# A nanobody interface on bacterial phosphoenolpyruvate guanylyltransferase

The target is a bacterial phosphoenolpyruvate guanylyltransferase, with the sequence: MTLWAIVPVKPLQRGKSRLSSILSVTERTTLNQSMLINTLKTLKSVNEIDTVLVVSRDPAALAVARDFDAKTVLEDGNPELNTALRRAAMVAIAYYANQILVMPADLPLVKVEHIKSILALSGKAPELIIAPDRRKDGTNALYINPADLIDFYYGPGSFKKHLKAAEIKGAAIQIVENEALGLDLDLPEDLQLLTEIESSVKTGITA

The binder is a 113-residue nanobody, which starts as: DVQLVESGGGLVQPGGSLRLSCAASESIFSFYFIAWYRQGPGEQRELVAVIDQGGIQFYADSVKGRFTISRDNAKNMVYLLMSNLRPEDTAVYYCNRRIPGPWGQGTQVTVSS

Co-folded model of the target and the binder:
């Protein structure tokens, strides 16, 4: 059984635009690069993951991925996220991936234990394991078995869309909720939550 | 129940060229992708090249720059043009659109002086 992790990455200097009121372009670029590096280190430390595939239109993000021995897919133009994920899944499946884990690069609290907690729930195909954002509107981590189980519907309301798609396929569905998998860093409020969590529980935000 | 039949293999000298064909028994218009794979003696089947429905291509590092995948929807054909062939390209070549899926007989390519 072959599991591939897919990490879609926006251009490092253009991500987190909604933090522009409190972070400069340089600060956002450094933050995005640091989170990508932490995501790659975390995924490469999970023995159950056979390959990490980074998909991006940003050559700088892909260069970082190659430094961690991840496979890369360069996008042309400015493709929509779900189109990028479909193409990355095609490459993974063509390389004999049986399962796919989609992992965003903007989950600053995620560690190996959180990824292993998702994988520990895996049983028989067809199945989907999903970690929503903390508002239960979007999707953060998404595990699918088989690798072509559903199309991707990332974006507003995607949590319910992914659940419906899996239900139509007759897949077993499991939902994983915890602070680490629920906190994607997008808004100024997310930085406030991260600070609060860090002051009550020391976390390894440093690379 | 789509059948895919490989052809066009043969014996060629190093540096030579061959064009492999993948013939489908039904329309390929709606296929998400079609890919070429190869299997050398005692080896696992490895990916060579992929072409999706829109014509976007992907190549394994070992063949990038030497091989070209293409599709002809009107003829229900996918092609693999292999140039600058090397002895390590010796294998049975297969095309497939579904993984895991049924495999055809393949077509033998032998690169030898």
């Amino acid at each position: 059984m072959t599991l591939w992790a897919i990490v879609p990455v926006k251009p490092l200097q253009r991500g987190k635009s909604r933090l522009s009121s409190i972070l400069s372009v340089t600060e956002r670029t450094t933050l995005n690069q640091s989170m990508l590096i932490n995501t790659l280190k975390t995924l490469k430390s999970v023995n159950e993951i056979d390959t990490v595939l980074v998909v991006s239109r940003d050559p700088a993000a892909l260069a970082v991925a190659r430094d961690f021995d991840a496979k890369t897919v360069l996008e042309d133009g400015n493709p929509e996220l779900n189109t990028a994920l479909r193409r990355a899944a095609m490459v993974a499946i063509a390389y004999y991936a049986n399962q796919i884990l989609v992992m965003p690069a903007d989950l600053p609290l995620v560690k190996v234990e959180h990824i292993k907690s998702i994988l520990a729930l895996s049983g028989k195909a067809p199945e989907l394991i999903i970690a929503p954002d903390r508002r239960k509107d979007g999707t953060n981590a998404l595990y699918i078995n088989p690798a072509d189980l559903i199309d991707f519907y990332y974006g507003p309301g995607s949590f319910k869309k992914h659940l419906k798609a899996a239900e139509i396929k007759g897949a077993a569905i499991q939902i994983v909720e915890n602070e680490a998998l629920g906190l994607d860093l997008d808004l100024p409020e997310d930085l406030q939550l991260l600070t609060e969590i860090e002051s009550s529980v020391k976390t390894g935000i440093t690379a | 129940d789509v059948q895919l039949v490989e052809s066009g293999g043969g014996l060629v000298q190093p540096g030579g060229s061959l064009r492999l064909s993948c013939a489908a028994s039904e329309s390929i218009f709606s296929f998400y992708f079609i890919a070429w794979y190869r299997q050398g003696p005692g080896e696992q089947r490895e990916l060579v090249a992929v072409i999706d429905q829109g014509g976007i291509q992907f190549y394994a590092d070992s063949v990038k720059g030497r091989f070209t995948i293409s599709r002809d929807n009107a003829k229900n054909m996918v092609y693999l043009l292999m140039s600058n062939l090397r002895p390590e390209d010796t294998a049975v070549y297969y095309c497939n659109r579904r993984i895991p899926g049924p495999w055809g007989q393949g077509t033998q390519v032998t690169v030898s002086s």

The site centres on a helical stretch of the target, where R86 and R87 lead into a nonpolar face formed by M90, V91, I93, A94 and Y95. Strand residue V73 and loop residues D76, Y96, A97 and D148 lie around it. The starting binder covers the helix with CDR1, CDR2 and part of its framework, while CDR3 reaches target Y96.

All structures and binding effects described here come from computational prediction rather than measurement. Residues are numbered sequentially along each chain, without an antibody numbering scheme. Every mutation is in the binder, and each mutant is made from and compared with the baseline, the best design up to that point.

## The binder surface over target M90

Under the D52R mutation in CDR2, interaction with the target is predicted to be disfavoured. Binder D52 rests against target M90, whereas the mutant cannot be placed reliably. A long, positive side chain probably sits poorly so near target R86 and R87.

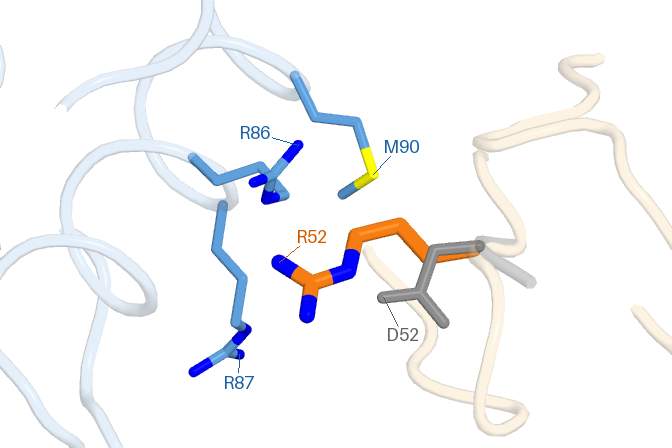
D52R laid onto the earlier design's pose near target R86, R87 and M90, with the old side chain gray, the new one orange and target residues blue. Throughout, dashed lines are the polar contacts of just the one model drawn; the description keeps to bonds found in a majority of the models.

Next to the baseline, the CDR1 mutant F33I is predicted to bind better. Isoleucine keeps the phenylalanine's contacts with target M90 and I93 and adds A94, suggesting that a compact, branched side chain nestles more closely against the helix. Nearby, binder Y32 gains target D148 and binder I56 gains M90, although Y32 loses its hydrogen bond to the R86 backbone and binder F58 leaves Y95. F33I enters the baseline.

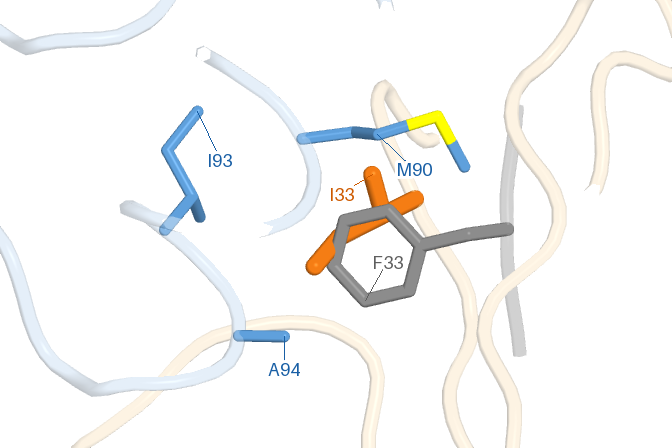
F33I beside target M90, I93 and A94.

The complex bearing I33L, F58L and I99Y is likely looser than the baseline complex. Binder L33 loses target A94, L58 in CDR2 trades V73 for R87, and Y99 in CDR3 gives up Y96 for a glancing contact with P146. Binder V50 also loses A94, and the backbone of Q57 loses a hydrogen bond to target R87. The packing appears poorer overall, but no single mutation can be blamed.

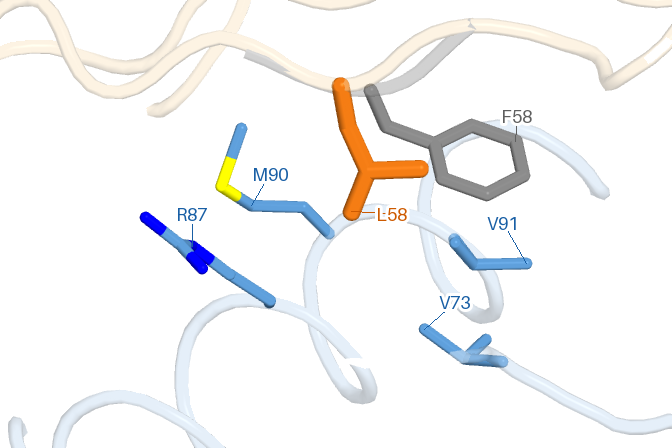
F58L with target V73, R87, M90 and V91.

With V50T in CDR2, the interaction is expected to be strongly disfavoured. Binder V50 lies against target M90 and A94, and the mutant has no dependable binding mode. Threonine has nearly the shape of valine, so the likely cost is a hydroxyl group buried against a nonpolar surface.

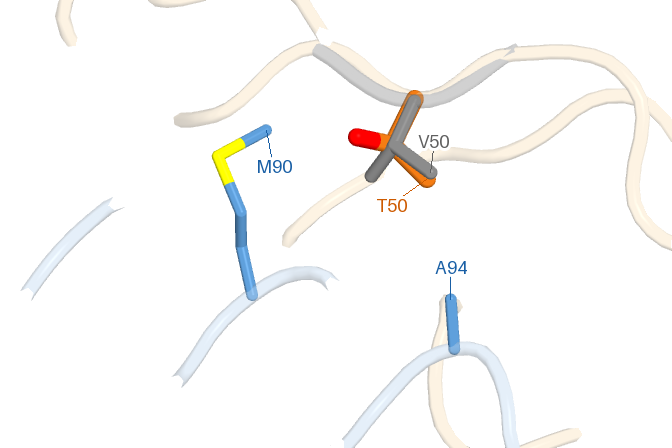
V50T laid onto the earlier design's pose, with target M90 and A94.

Relative to the baseline, the CDR1 mutant Y32M is modelled as binding far worse. Binder Y32 spans target M90, I93 and D148, but with methionine the placement becomes uncertain. A broad, rigid ring may bridge the helix and the adjacent loop in a way that a flexible chain cannot.

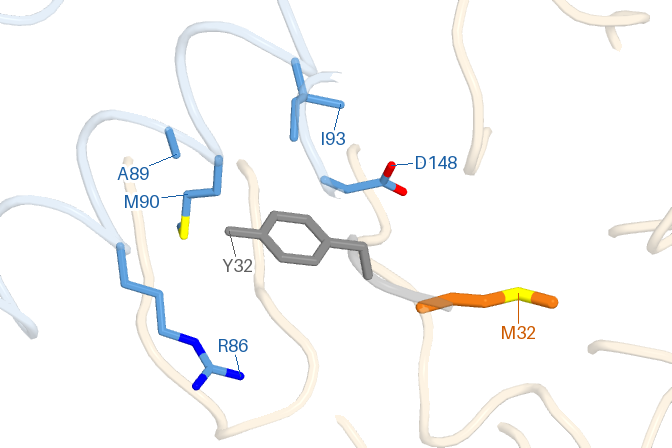
Y32M among target R86, A89, M90, I93 and D148.

## CDR2 and the arginine end of the helix

The complex carrying I56L is likely tighter than that of the baseline. Binder I56 contacts target R87 and M90, and leucine keeps both while adding R86. Branching one carbon farther from the backbone plausibly helps it reach the aliphatic stems of both arginines. I56L is carried forward.

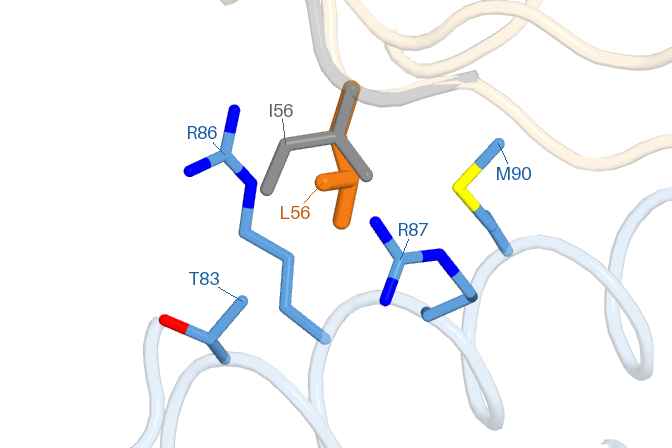
I56L beside target T83, R86, R87 and M90.

Under A35V, I51F and L56S together, interaction is predicted to be heavily disfavoured. In the baseline, binder A35 has no persistent target contact, I51 only grazes target M90, and L56 covers R86, R87 and M90. The mutant yields no reliable arrangement. Serine removes much of that nonpolar cover, but the two larger side chains could also strain the nanobody's fold.

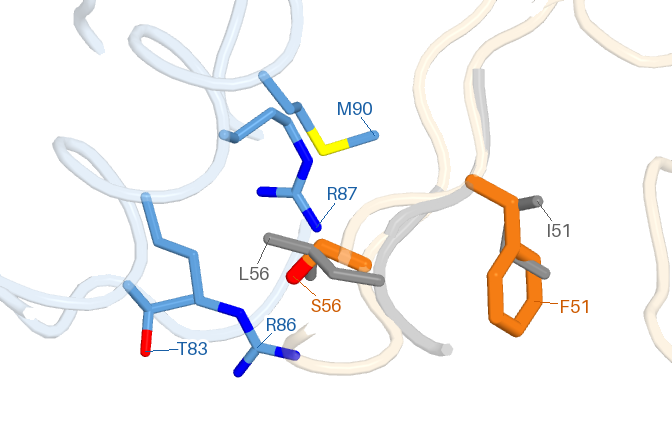
L56S and I51F laid onto the earlier design's pose, with target T83, R86, R87 and M90.

Compared with the baseline, G55R is expected to bind worse. Binder G55 brushes target R86, while the arginine finds no lasting partner. So small a contact change explains little, though a positive charge near R86 or the loss of glycine's backbone freedom could contribute.

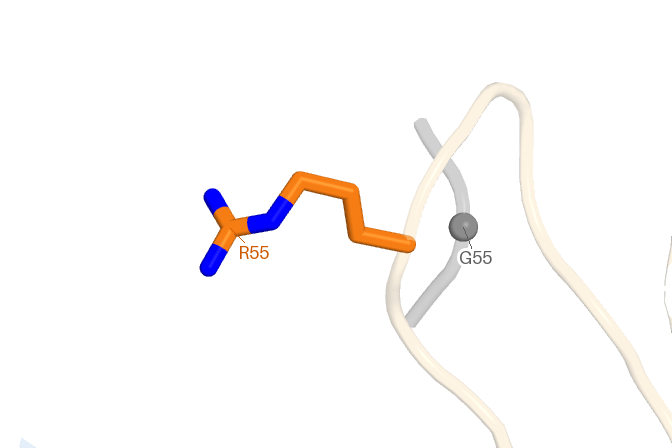
G55R, with no target residue close enough to be shown.

## CDR3 and the edges of the site

The complex with L56I and R98K is likely much looser than the baseline complex. Binder position 56 retreats to target M90 alone. In CDR3, binder R98 contacts target I93 and forms a salt bridge with D148, whereas lysine holds neither despite its like charge. Binder Y32 picks up target R86. Reversing I56L should carry a cost, and the lysine may add to it.

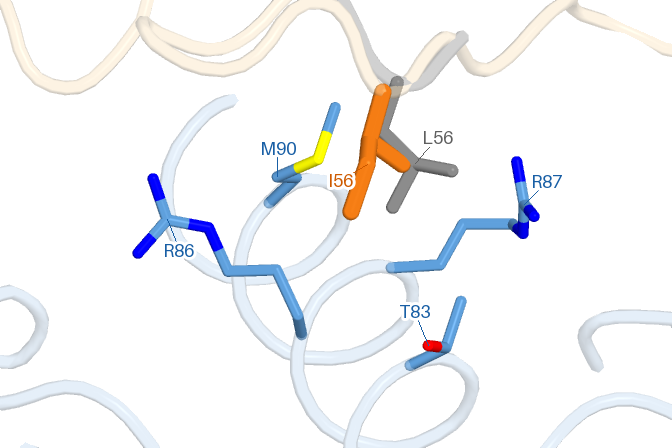
L56I with target T83, R86, R87 and M90.

With N96H at the base of CDR3, the modelled interaction is strongly disfavoured. Binder N96 makes no stable target contact, and histidine only skims target Y96. Meanwhile, binder Y32 loses target I93 and D148, and I33 loses A94. The larger ring seems to act indirectly, displacing CDR1 from the helix.

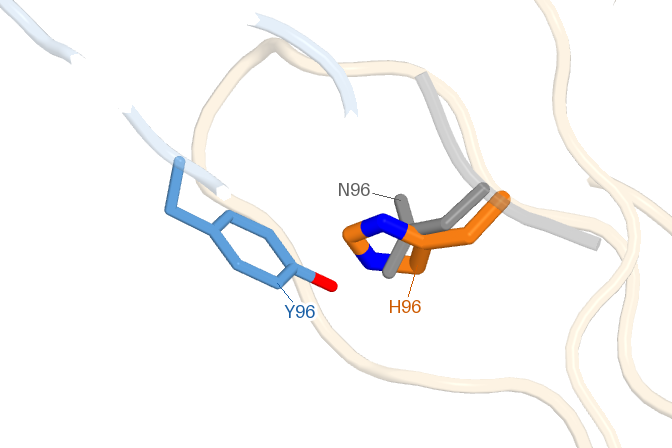
Binder N96H near target Y96.

Next to the baseline, the double mutant F29S and F58Y is predicted to bind better. Binder position 29, in CDR1, has no sustained target contact in either form, and Y58 keeps the phenylalanine's contacts with target V73, R87 and V91. The new feature is a salt bridge from binder framework K64 to target D76. The added hydroxyl may subtly shift this edge of the interface, but the contacts do not show which mutation matters. Both join the baseline.

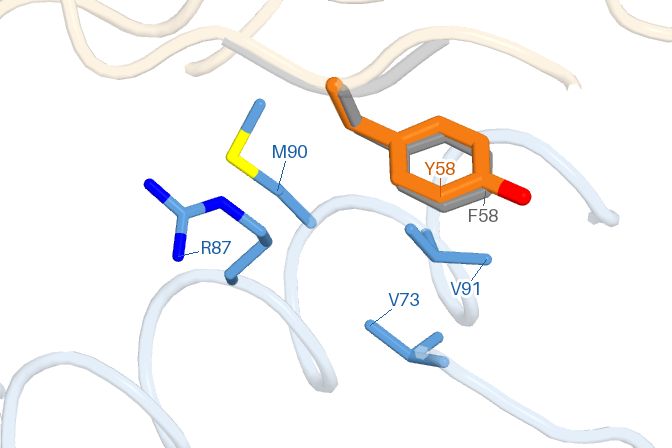
F58Y beside target V73, R87, M90 and V91.

The complex bearing A35L, D52E and R98V is likely far looser than with the baseline, and its geometry is uncertain. In this baseline, binder D52 forms a salt bridge with target R86 while touching M90, binder R98 pairs with D148, and A35 lies just within reach of A94. Valine cannot form an ion pair, glutamate moves the acid outward, and leucine may crowd the helix. Their separate effects are unresolved.

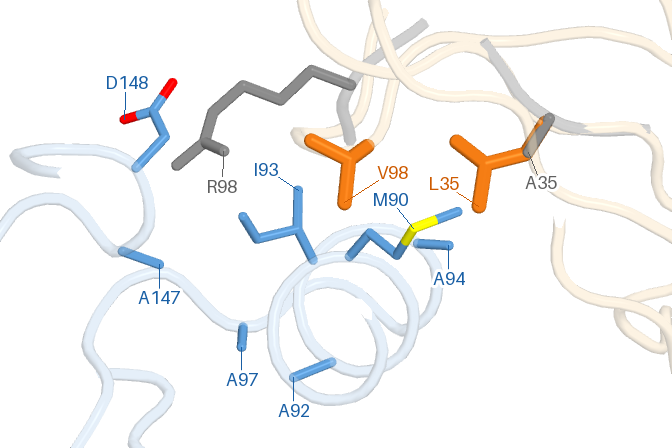
R98V and A35L laid onto the earlier design's pose, with target M90, A92, I93, A94, A97, A147 and D148.

## The loops from target R86 to D148

Under Y32H and D52W, interaction is expected to be sharply disfavoured, and no convincing complex emerges. Histidine offers a smaller, more polar ring where binder Y32 meets target I93 and D148. Tryptophan removes the charge that pairs with target R86 and adds bulk beside M90. Either could account for the result.

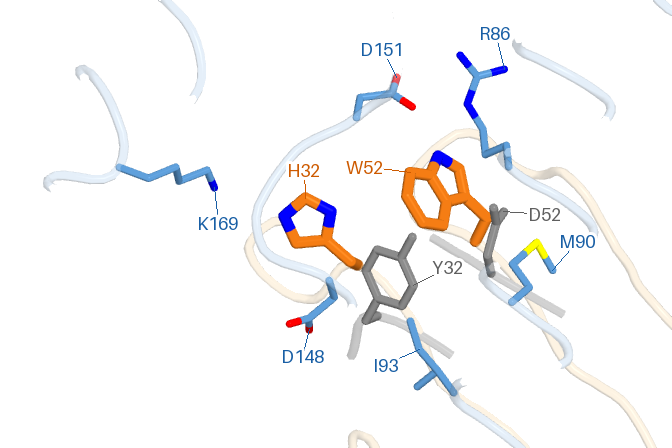
Y32H and D52W with target R86, M90, I93, D148, D151 and K169.

Against the baseline, the CDR2 mutant Q53N is predicted to bind about equally well. Neither amide engages the target consistently, so shortening the side chain presumably changes little. The baseline keeps Q53.

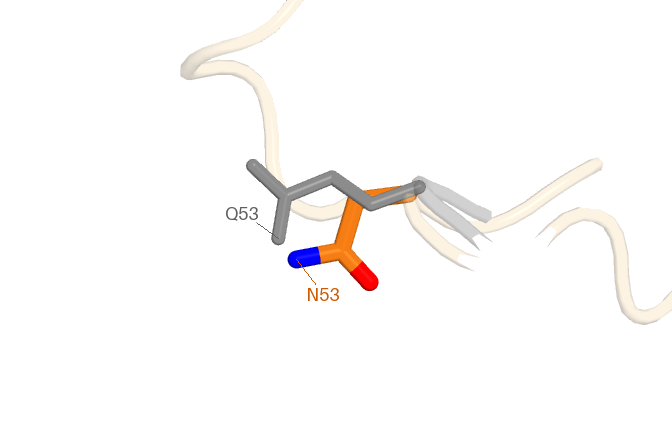
Q53N, with no target residue near enough to be drawn.

The complex formed with R98N, I99Y and P100G is likely tighter than with the baseline. Binder N98 gives up the salt bridge, retaining only faint contact with target I93 and D148. Binder position 99 leaves target Y96, and its tyrosine now lies against I93 and hydrogen-bonds to the A97 backbone. Position 100 stays clear of the target.

The D148 salt bridge is therefore dispensable in this setting. I99Y also appeared in an earlier, less favourable mutant without these contacts, so its new neighbours, including the flexible glycine, may help seat the ring. All three mutations are carried forward, and the credit belongs to the set.

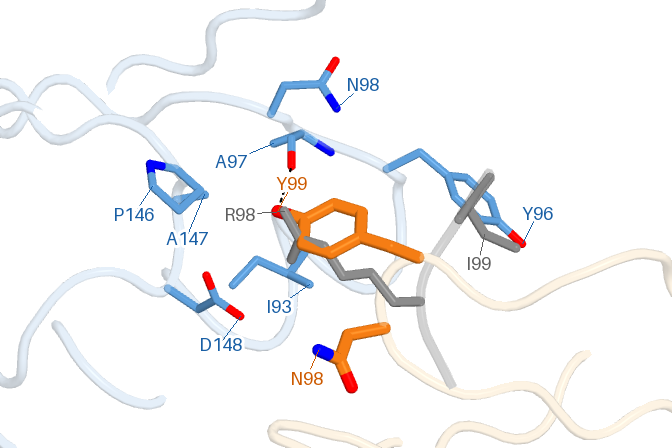
Binder I99Y and R98N with target I93, Y96, A97, N98, P146, A147 and D148.

With G54S in CDR2, the predicted interaction is essentially unaffected. Glycine and serine both touch target R86 only lightly, and binder Y58 loses its contact with R87 at no evident cost. This turn apparently has room for a small side chain, but the baseline keeps G54.

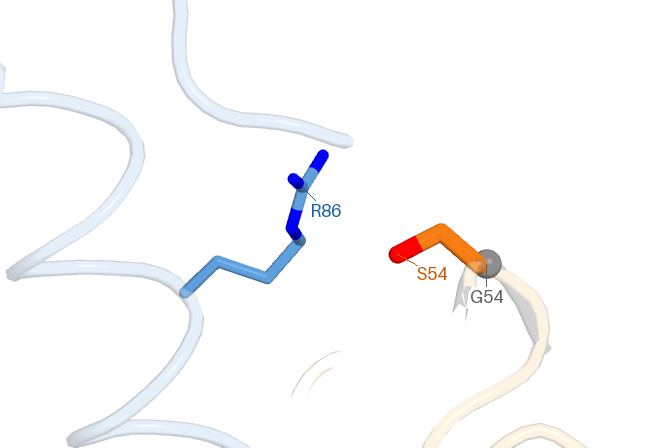
G54S near target R86.

Relative to the baseline, the mutant with I33Y, D52M and Q57E is modelled as binding far worse, with no trustworthy placement. Tyrosine returns a large ring to the spot where binder I33 fits target M90, I93 and A94, and methionine cannot pair with target R86. Binder Q57 bonds to target R87 through its backbone, which glutamate could in principle preserve. The first two mutations are the likelier causes, though none is isolated.

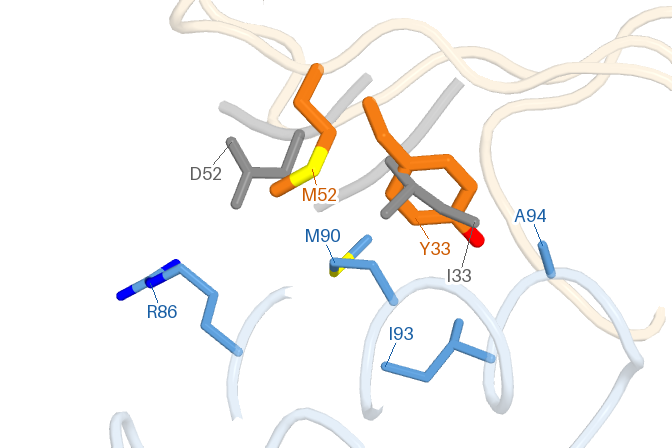
I33Y and D52M with target R86, M90, I93 and A94.

## The assembled interface

The best design carries F29S, F33I, I56L, F58Y, R98N, I99Y and P100G. It is predicted to bind far better than the starting nanobody, and its interface is modelled with confidence.

Its sequence is: DVQLVESGGGLVQPGGSLRLSCAASESISSFYIIAWYRQGPGEQRELVAVIDQGGLQYYADSVKGRFTISRDNAKNMVYLLMSNLRPEDTAVYYCNRNYGGPWGQGTQVTVSS

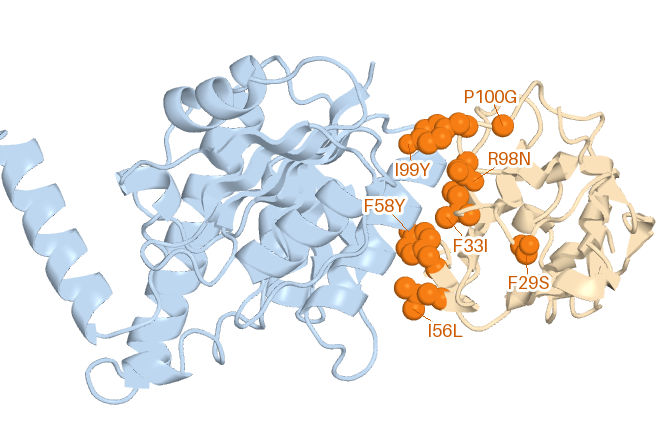
The final complex, with the target pale blue, the binder pale orange and side chains that differ from the start shown as orange spheres.

## What the target asks of a binder

The predictions favour a close, nonpolar fit over target M90, I93 and A94. Binder position 33 does best with isoleucine, V50 supplies a compact hydrophobic partner, and the Y32 ring links target I93 to D148. In the framework, binder L47 covers target A94 and Y95, Y37 hydrogen-bonds to the A94 backbone, and W103 meets Y96, although these three positions were never varied.

At the arginine end, the predictions favour the short acid D52 opposite target R86, and leucine at binder position 56 across T83, R86, R87 and M90. The binder's Q57 backbone bonds to target R87, an aromatic ring at 58 covers V73 and V91, and K64 pairs with D76. At the other end, binder Y99 is favoured in combination with N98 and G100, reaching target I93 and the A97 backbone.

The models argue against a polar group at binder position 50, arginine at 52 or 55, methionine at 32 and histidine at 96. Larger residues at 33, 35 and 52 also warrant caution, although much of that evidence comes from combined mutations. Conservative changes at 53 and 54 appear to be tolerated, with no predicted gain.